Designing a minibinder against a Zooshikella Dabb family protein

The target is a Dabb family protein from Zooshikella, possibly a single domain of it: MVCHIVLLKCKSAITKQETLQLESALVSLEGKIPGLRQVIFNKNISPEGKQQGFTHGFYMMFENLAARDVYLTHPEHQQVKPFIRQVLADEPEAILVIDL

The starting binder is: NFIELFLKIKEEFKKFYKKNKELFEDLKDIEDEEELIEKLKEIIKKYDFKNARKKFKEMKKSKYFKGYESFETLMAYILKLVFQEDGNGKFFY

Predicted starting complex, target first:
């Protein structure tokens, strides 16, 4: 199993519509990418005060590294990028990616 | 299956990359993903990848083969992944 975690610094003016569009684009990948088992998107709900500006995130569980690679090269991966750009804050390092 | 075919193509491109690293030296400084993909497409067009083309044709029969544009586009993205795994830079726009 490969855990693909993406943290986002989103703009303060992010709307419910923008949030739903991004979540819908991410969840729609289920069934399209072989070996993609789970997609979760949510606000950063941590109470500990250590978010460091990361307001939202998503998580994808892949069966193996090959499934993760298929995702990274997939046209549907490219279709998610505009929705991410629409909500990102205009800050350096607004995206953090962790693969475990 | 689709993933097995993908893996075989990726392994073919790893071998090609290792034998032909000089072709990729000038690409290390490219910061724009679209520019990098176009350069990688030129490499894909210049060299004969018969085994990868055969596997691509088999991948087209899969239910997972939706939204893919062309042989050259998919192969360029796979080659980009191989290039990045060798420690070469990140490209975002």
């Amino acid at each position: 199993m490969v855990c693909h975690i993406v943290l986002l610094k989103c703009k303060s003016a992010i709307t419910k519509q923008e949030t739903l569009q991004l979540e819908s684009a991410l969840v729609s990948l289920e069934g399209k990418i072989p070996g993609l088992r789970q997609v979760i998107f949510n606000k950063n709900i941590s109470p500990e005060g250590k978010q460091q500006g990361f307001t939202h995130g998503f998580y994808m569980m892949f069966e193996n590294l090959a499934a993760r690679d298929v995702y990274l090269t997939h046209p549907e991966h490219q279709q998610v990028k505009p929705f991410i750009r629409q909500v990102l804050a205009d800050e350096p390092e607004a995206i953090l990616v962790i693969d475990l | 299956n689709f993933i097995e075919l993908f893996l075989k193509i990726k392994e073919e491109f790893k071998k090609f990359y290792k034998k032909n690293k000089e072709l990729f030296e000038d690409l290390k400084d490219i910061e724009d993903e679209e520019e990098l993909i176009e350069k990688l497409k030129e490499i894909i067009k210049k060299y004969d990848f018969k085994n990868a083309r055969k596997k691509f044709k088999e991948m087209k029969k899969s239910k997972y083969f939706k939204g893919y544009e062309s042989f050259e586009t998919l192969m360029a993205y796979i080659l980009k992944l191989v290039f990045q795994e060798d420690g070469n830079g990140k490209f975002f726009y």

Nothing here is measured in the laboratory: all structures and effects on binding are computational predictions.

Round 1. We begin with Y64F, in a binder loop, and the change is predicted to be tolerated. Phenylalanine covers the target's K32, I33 and P34 just as tyrosine does, and a backbone hydrogen bond to target H74 appears. The hydroxyl therefore seems dispensable. With no clear gain, the starting design remains the current lead.

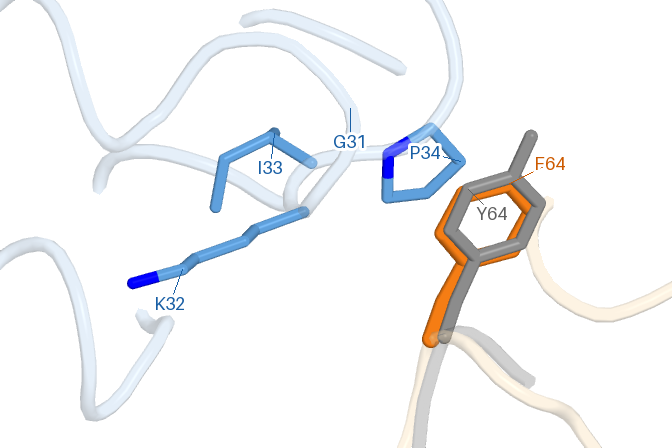
Y64F beside target G31, K32, I33 and P34, with the old side chain in gray, the new one in orange and the target's residues in blue. Each close-up shows one of several predicted models, with close polar atoms joined by dashes; some don't hold up in repeat predictions, and the text doesn't count them.

Round 2. Y64A/Y68D, both in that loop, ranks worse. Alanine still reaches target P34 but gives up K32 and I33, while aspartate loses the hold that binder Y68 has on target H74 and P75. Stripping away aromatic surface is a plausible cause, though we cannot divide the cost between the two changes.

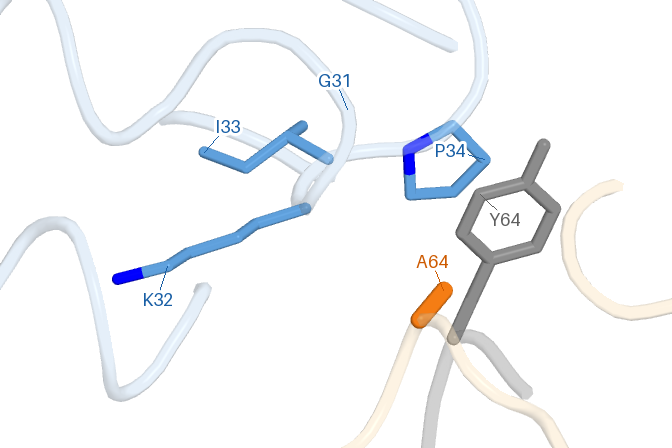
Y64A, shown with target G31, K32, I33 and P34.

Round 3. L81K, in the binder's fourth helix, is predicted to weaken binding greatly. Leucine rests against target D69, and lysine keeps that contact while adding a salt bridge to it. That looks attractive, so the contacts alone do not explain the result. Perhaps the interface shields this position from water, and shedding water from a charged group costs more than the salt bridge repays.

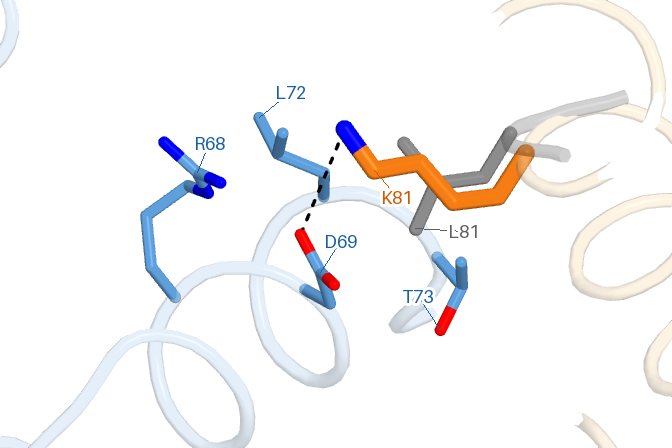
L81K among target R68, D69, L72 and T73.

Round 4. F2Y/D29N, both in the binder's first helix, is predicted to improve binding. Tyrosine lies against target P34 and V70, as phenylalanine did, and residue 29 has no lasting contact with the target before or after. Elsewhere, binder L81 now reaches target T73. These small differences offer no clear explanation, and neither change can be credited alone. We carry both forward in the current lead.

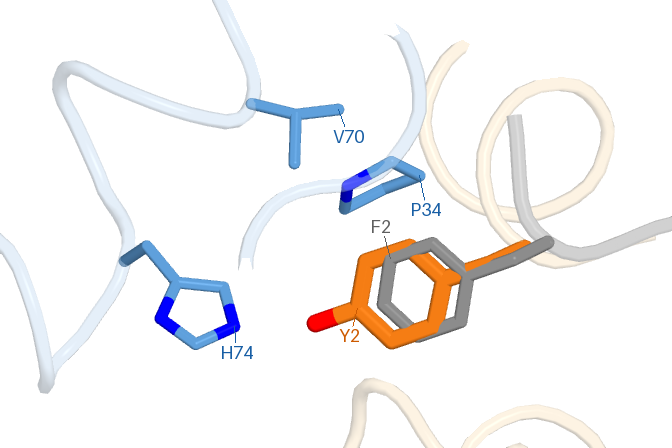
F2Y next to target P34, V70 and H74.

Round 5. With Y2T/E85K, the design ranks worse. Threonine loses the tyrosine's contacts with target P34 and V70. In the fourth helix, lysine removes a negative charge that sat near target D69, but finds no stable partner of its own. Losing the ring from a nonpolar patch may outweigh any electrostatic relief, although the pair does not isolate that effect.

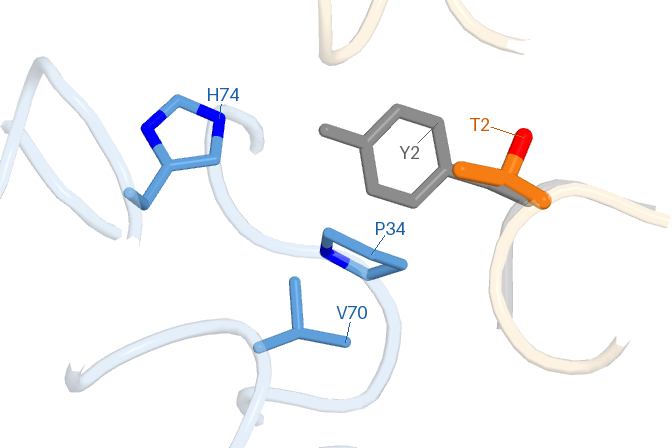
Y2T, with target P34, V70 and H74 drawn.

Round 6. K66R/L81E is predicted to be severely damaging. In the current lead, the binder's loop residue K66 only grazes target H74, P75 and E76, while binder L81 sits against target D69 and T73. The variant cannot be placed reliably on the target, so we have no new contacts to read. Arginine keeps the charge at 66, whereas glutamate would put an acid beside D69. Given round 3, position 81 is the likelier culprit.

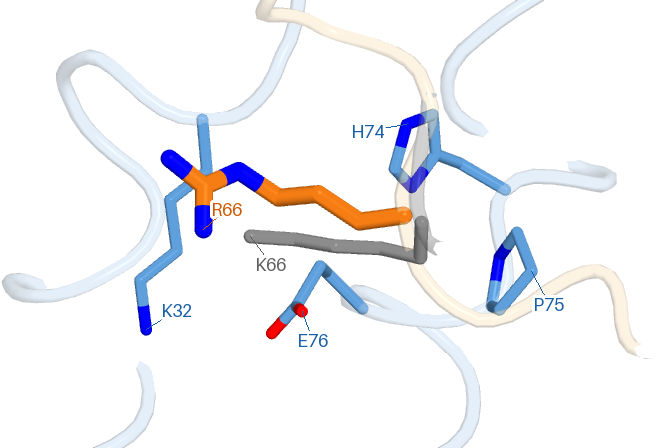
K66R in the vicinity of target K32, H74, P75 and E76.

Round 7. L7P, in the first helix, is predicted to impair binding. Proline still touches target A66, as leucine does, but binder I78 and L81 both lose contact with target T73. Proline lacks the backbone amide hydrogen that a helix uses for hydrogen bonding, so it may distort this helix and shift how the rest of the binder sits.

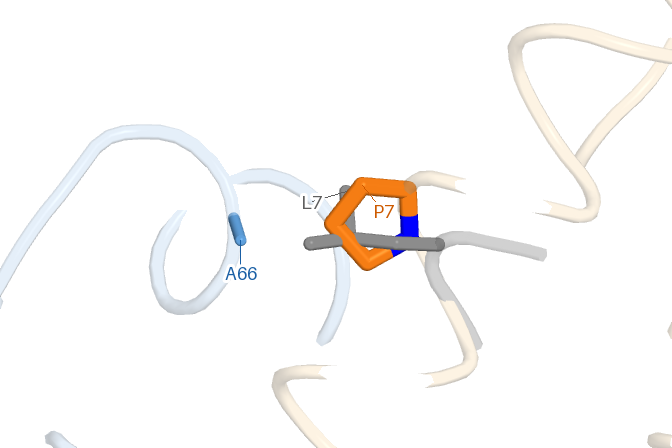
L7P opposite target A66.

Round 8. I3Y/Y93D alters both ends of the binder and ranks far worse. Isoleucine in the first helix contacts target P34 and A67; tyrosine keeps these, adds N64 and A66, and hydrogen-bonds to E63. At the tail, aspartate abandons the contacts of binder Y93 with target K81, I84 and I95. The salt bridge from binder E33 to target K81 also disappears. The lost tail anchor could be responsible, as could a bulky residue 3 nudging the binder out of position.

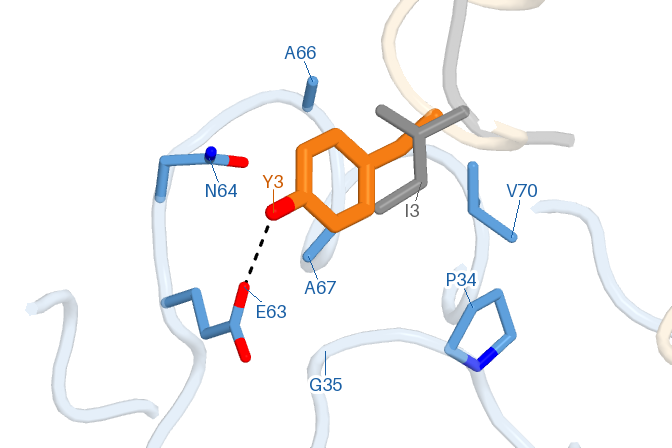
I3Y surrounded by target P34, G35, E63, N64, A66, A67 and V70.

Round 9. Y64Q is predicted to impair binding sharply. Glutamine retains only the contact with target P34, losing K32, I33 and the backbone hydrogen bond that the tyrosine makes to target H74 in the current lead. Because this change stands alone, it is direct evidence that position 64 matters. A flexible polar chain seems a poor substitute for a flat ring on this surface.

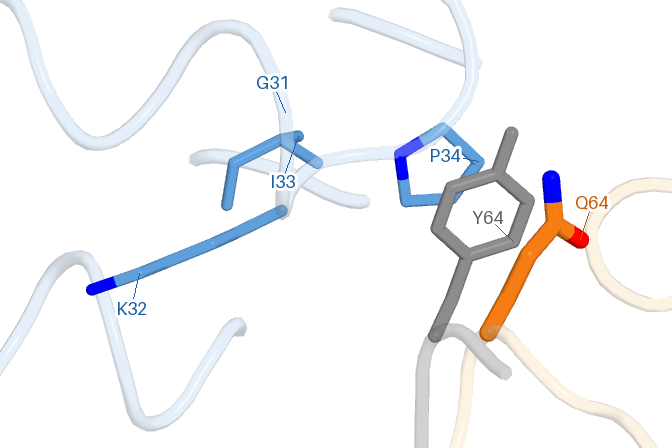
Y64Q alongside target G31, K32, I33 and P34.

Round 10. At the same position, Y64V ranks worse. Valine keeps target P34 and the backbone bond to H74, but falls short of K32 and I33, and binder I3 slips off target A67. The penalty is milder than with glutamine. Nonpolar character probably helps, then, but only the aromatic side chains have spanned the whole patch.

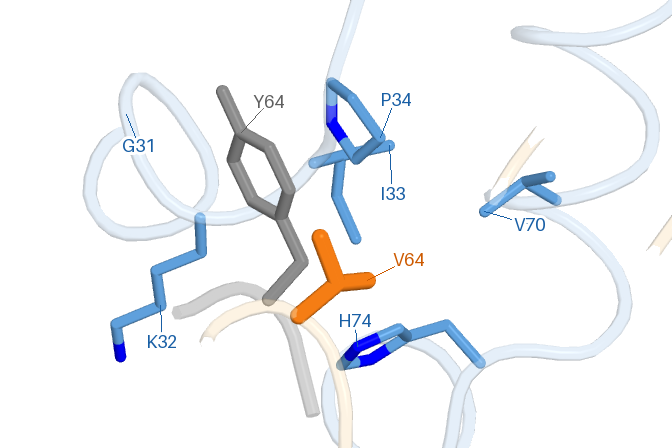
Y64V with target G31, K32, I33, P34, V70 and H74.

Round 11. L74K/E85A leaves predicted binding essentially unchanged. Binder L74 only brushes target T73, and lysine in its place hydrogen-bonds to that residue's backbone. Alanine at 85 removes the negative charge near target D69 and makes no persistent contact. Both look helpful on paper, so either their effects are small or they offset each other. Neither enters the current lead.

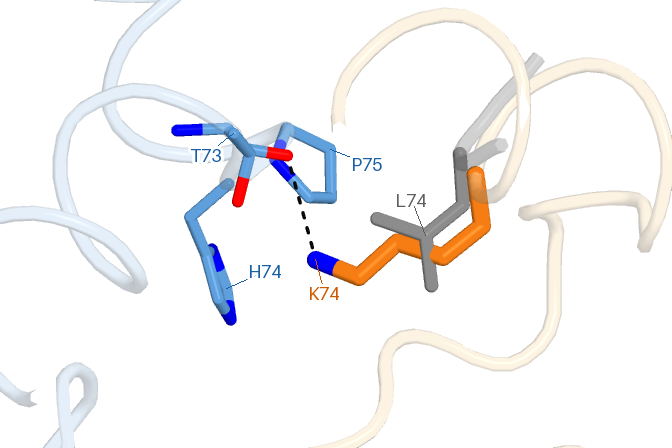
L74K near target T73, H74 and P75.

Round 12. E33Q, in the binder's second helix, is predicted to weaken binding. Glutamate forms a salt bridge with target K81, whereas glutamine, similar in size but neutral, has no enduring contact. Binder I78 also loses target T73. The simplest inference is that the negative charge matters here. Compare round 3: a salt bridge can be valuable at one site and insufficient at another.

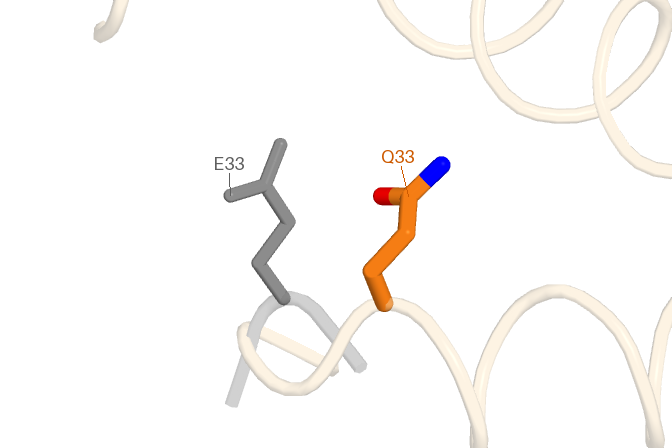
E33Q, with the old binder laid onto the new pose and no target residue close enough to be drawn.

Round 13. For I3W/K66I, the prediction is much weaker binding. Tryptophan keeps target P34 and A67 and extends to G35 and A66, while isoleucine settles against target E76, which the lysine only skimmed. Meanwhile, binder Y64 loses target K32 and its backbone bond to H74. The new bulk may be displacing that important residue. Both large rings tried at position 3 fare badly, but each comes with a second change that could be to blame.

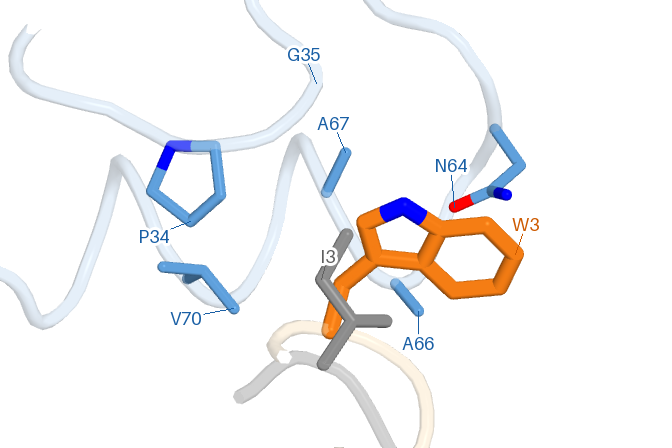
I3W amid target P34, G35, N64, A66, A67 and V70.

Round 14. F6Q, in the first helix, is predicted to strengthen binding. Phenylalanine leans on target D69, V70 and T73. Glutamine preserves the V70 contact and forms hydrogen bonds to T73 and the backbone of D69. Binder I3 also gains target A66, and binder L81 gains target L72. The amide probably satisfies polar groups that the ring merely covered. This design becomes the current lead.

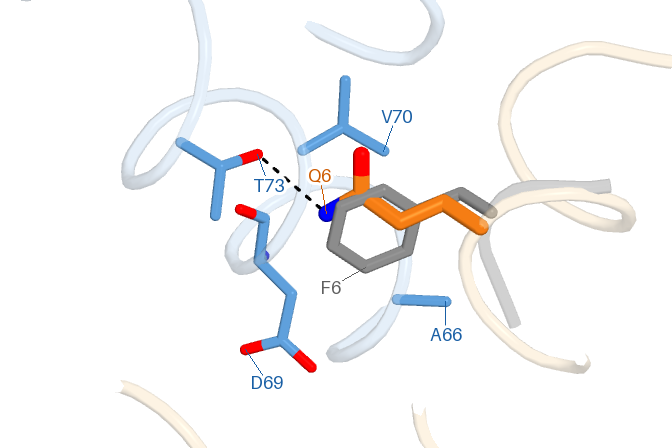
F6Q facing target A66, D69, V70 and T73.

Round 15. Y64R/L74V ranks far below the current lead. Arginine touches target P34 and hydrogen-bonds to the backbone of I33, but the ring's broad contact with K32 and I33 is gone, along with the backbone bond to H74. Valine at 74 loses only a marginal contact with target T73. The earlier single changes point to position 64 as the main cause, with a new hydrogen bond apparently unable to replace the ring.

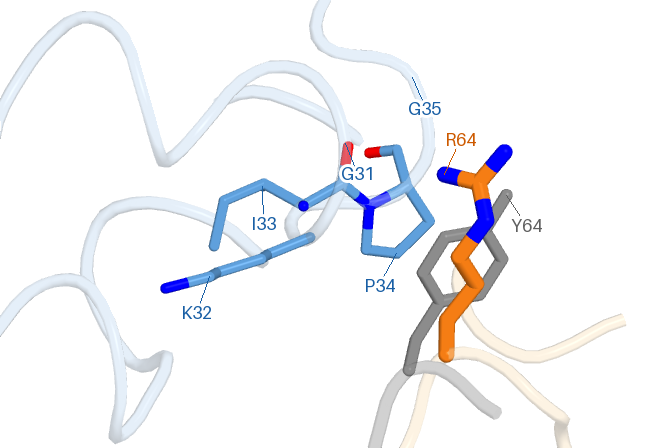
Y64R beside target G31, K32, I33, P34 and G35.

Round 16. Y68W is predicted to be tolerated, with no clear benefit. In the current lead, this loop tyrosine has no consistent contact with the target, while tryptophan lies across target T73, H74 and P75. The contacts do not tell us why that extra coverage brings no gain. We keep the tyrosine.

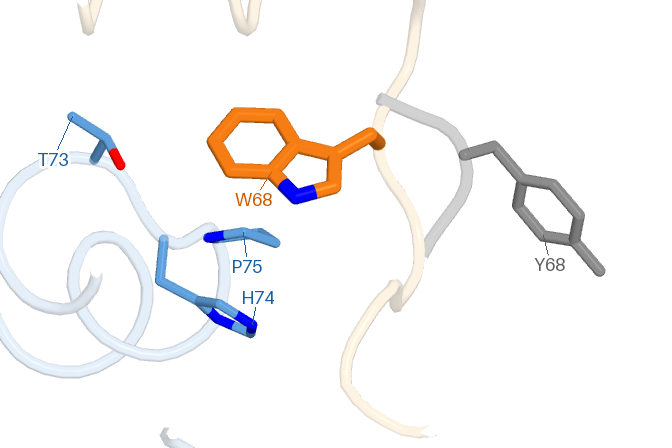
Y68W by target T73, H74 and P75.

Round 17. E33K/L81R is predicted to be very damaging, and no trustworthy arrangement of the complex emerges. Lysine at 33 replaces the salt-bridge partner of target K81 with a charge that should repel it. Arginine replaces the binder leucine that nestles against target D69, L72 and T73. Both positions have already proved sensitive to single changes, so both may contribute.

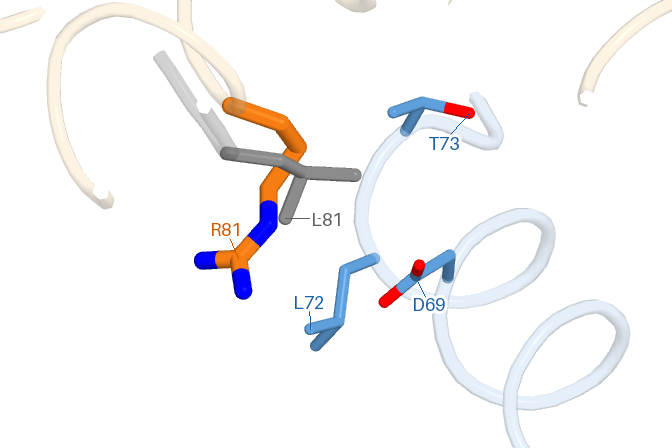
L81R with target D69, L72 and T73.

Round 18. K66S/E69F, both in the binder loop that carries Y64, is predicted to be advantageous. Serine trades the lysine's contacts with target H74 and E76 for one with P75. Phenylalanine keeps the glutamate's contact with target P75 and extends to Q78, and binder Y2 gains target H74. A ring suits the nonpolar face of a proline, and a smaller residue 66 may let the loop settle closer, but we cannot separate these effects. Both changes join the current lead.

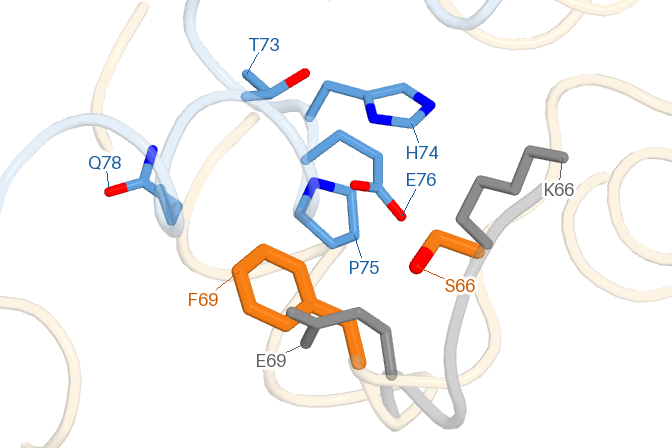
K66S/E69F, shown with target T73, H74, P75, E76 and Q78.

Round 19. Q6I/Y93L ranks worse. Isoleucine keeps target V70 but cannot make the glutamine's hydrogen bonds to D69 and T73. At the tail, leucine retains target K81 and I95, adding R85 and a backbone bond to K81. However, it gives up the tyrosine's contacts with target V6 and I84 and its backbone bonds to Y71 and H77. The loss at 6 agrees with round 14, though the tail may share the cost.

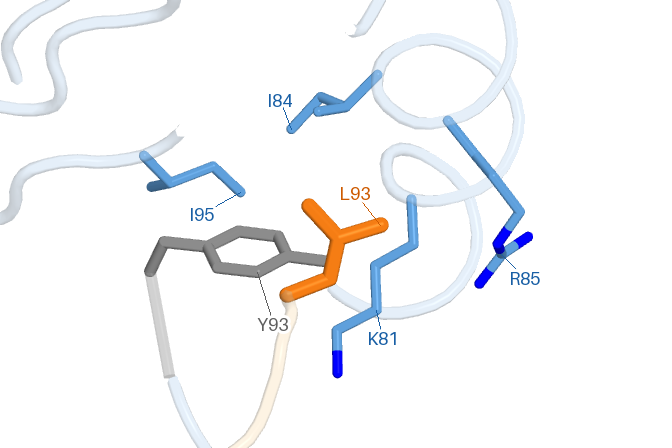
Y93L near target K81, I84, R85 and I95, with the old binder laid onto the new pose.

The best design overall is the one from round 18, carrying F2Y/F6Q/D29N/K66S/E69F. It ranks far better than the start, and its interface is predicted with confidence.

Its sequence is: NYIELQLKIKEEFKKFYKKNKELFEDLKNIEDEEELIEKLKEIIKKYDFKNARKKFKEMKKSKYFSGYFSFETLMAYILKLVFQEDGNGKFFY

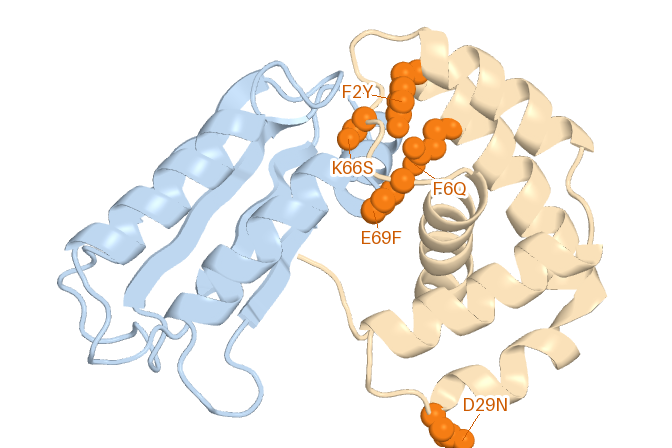
The whole final complex, with the target in pale blue, the binder in pale orange and the side chains that differ from the start as orange spheres.

So what does this target want from a binder? Around target K32, I33 and P34, the predictions favor an aromatic ring at binder position 64, either tyrosine or phenylalanine. Along the target helix from A66 to T73, they favor glutamine at binder position 6 for hydrogen bonding and leucine at 81 for close, uncharged contact. Opposite target K81, they favor a negative charge at binder position 33.

Other preferences rest on paired changes and are less certain. They are a ring at binder position 2 over target P34 and V70, the modest bulk of isoleucine at 3, serine at 66 together with phenylalanine at 69 near target P75, and tyrosine at 93 against target V6, K81, I84 and I95.

The predictions argue against a charge of either sign at binder position 81, small or non-aromatic polar side chains at 64, removing the acid at 33, and proline at 7 in the first helix. They also caution against simply adding contacts: a new salt bridge or a larger ring can accompany unchanged or weaker predicted binding, so each side chain has to suit the surface it meets.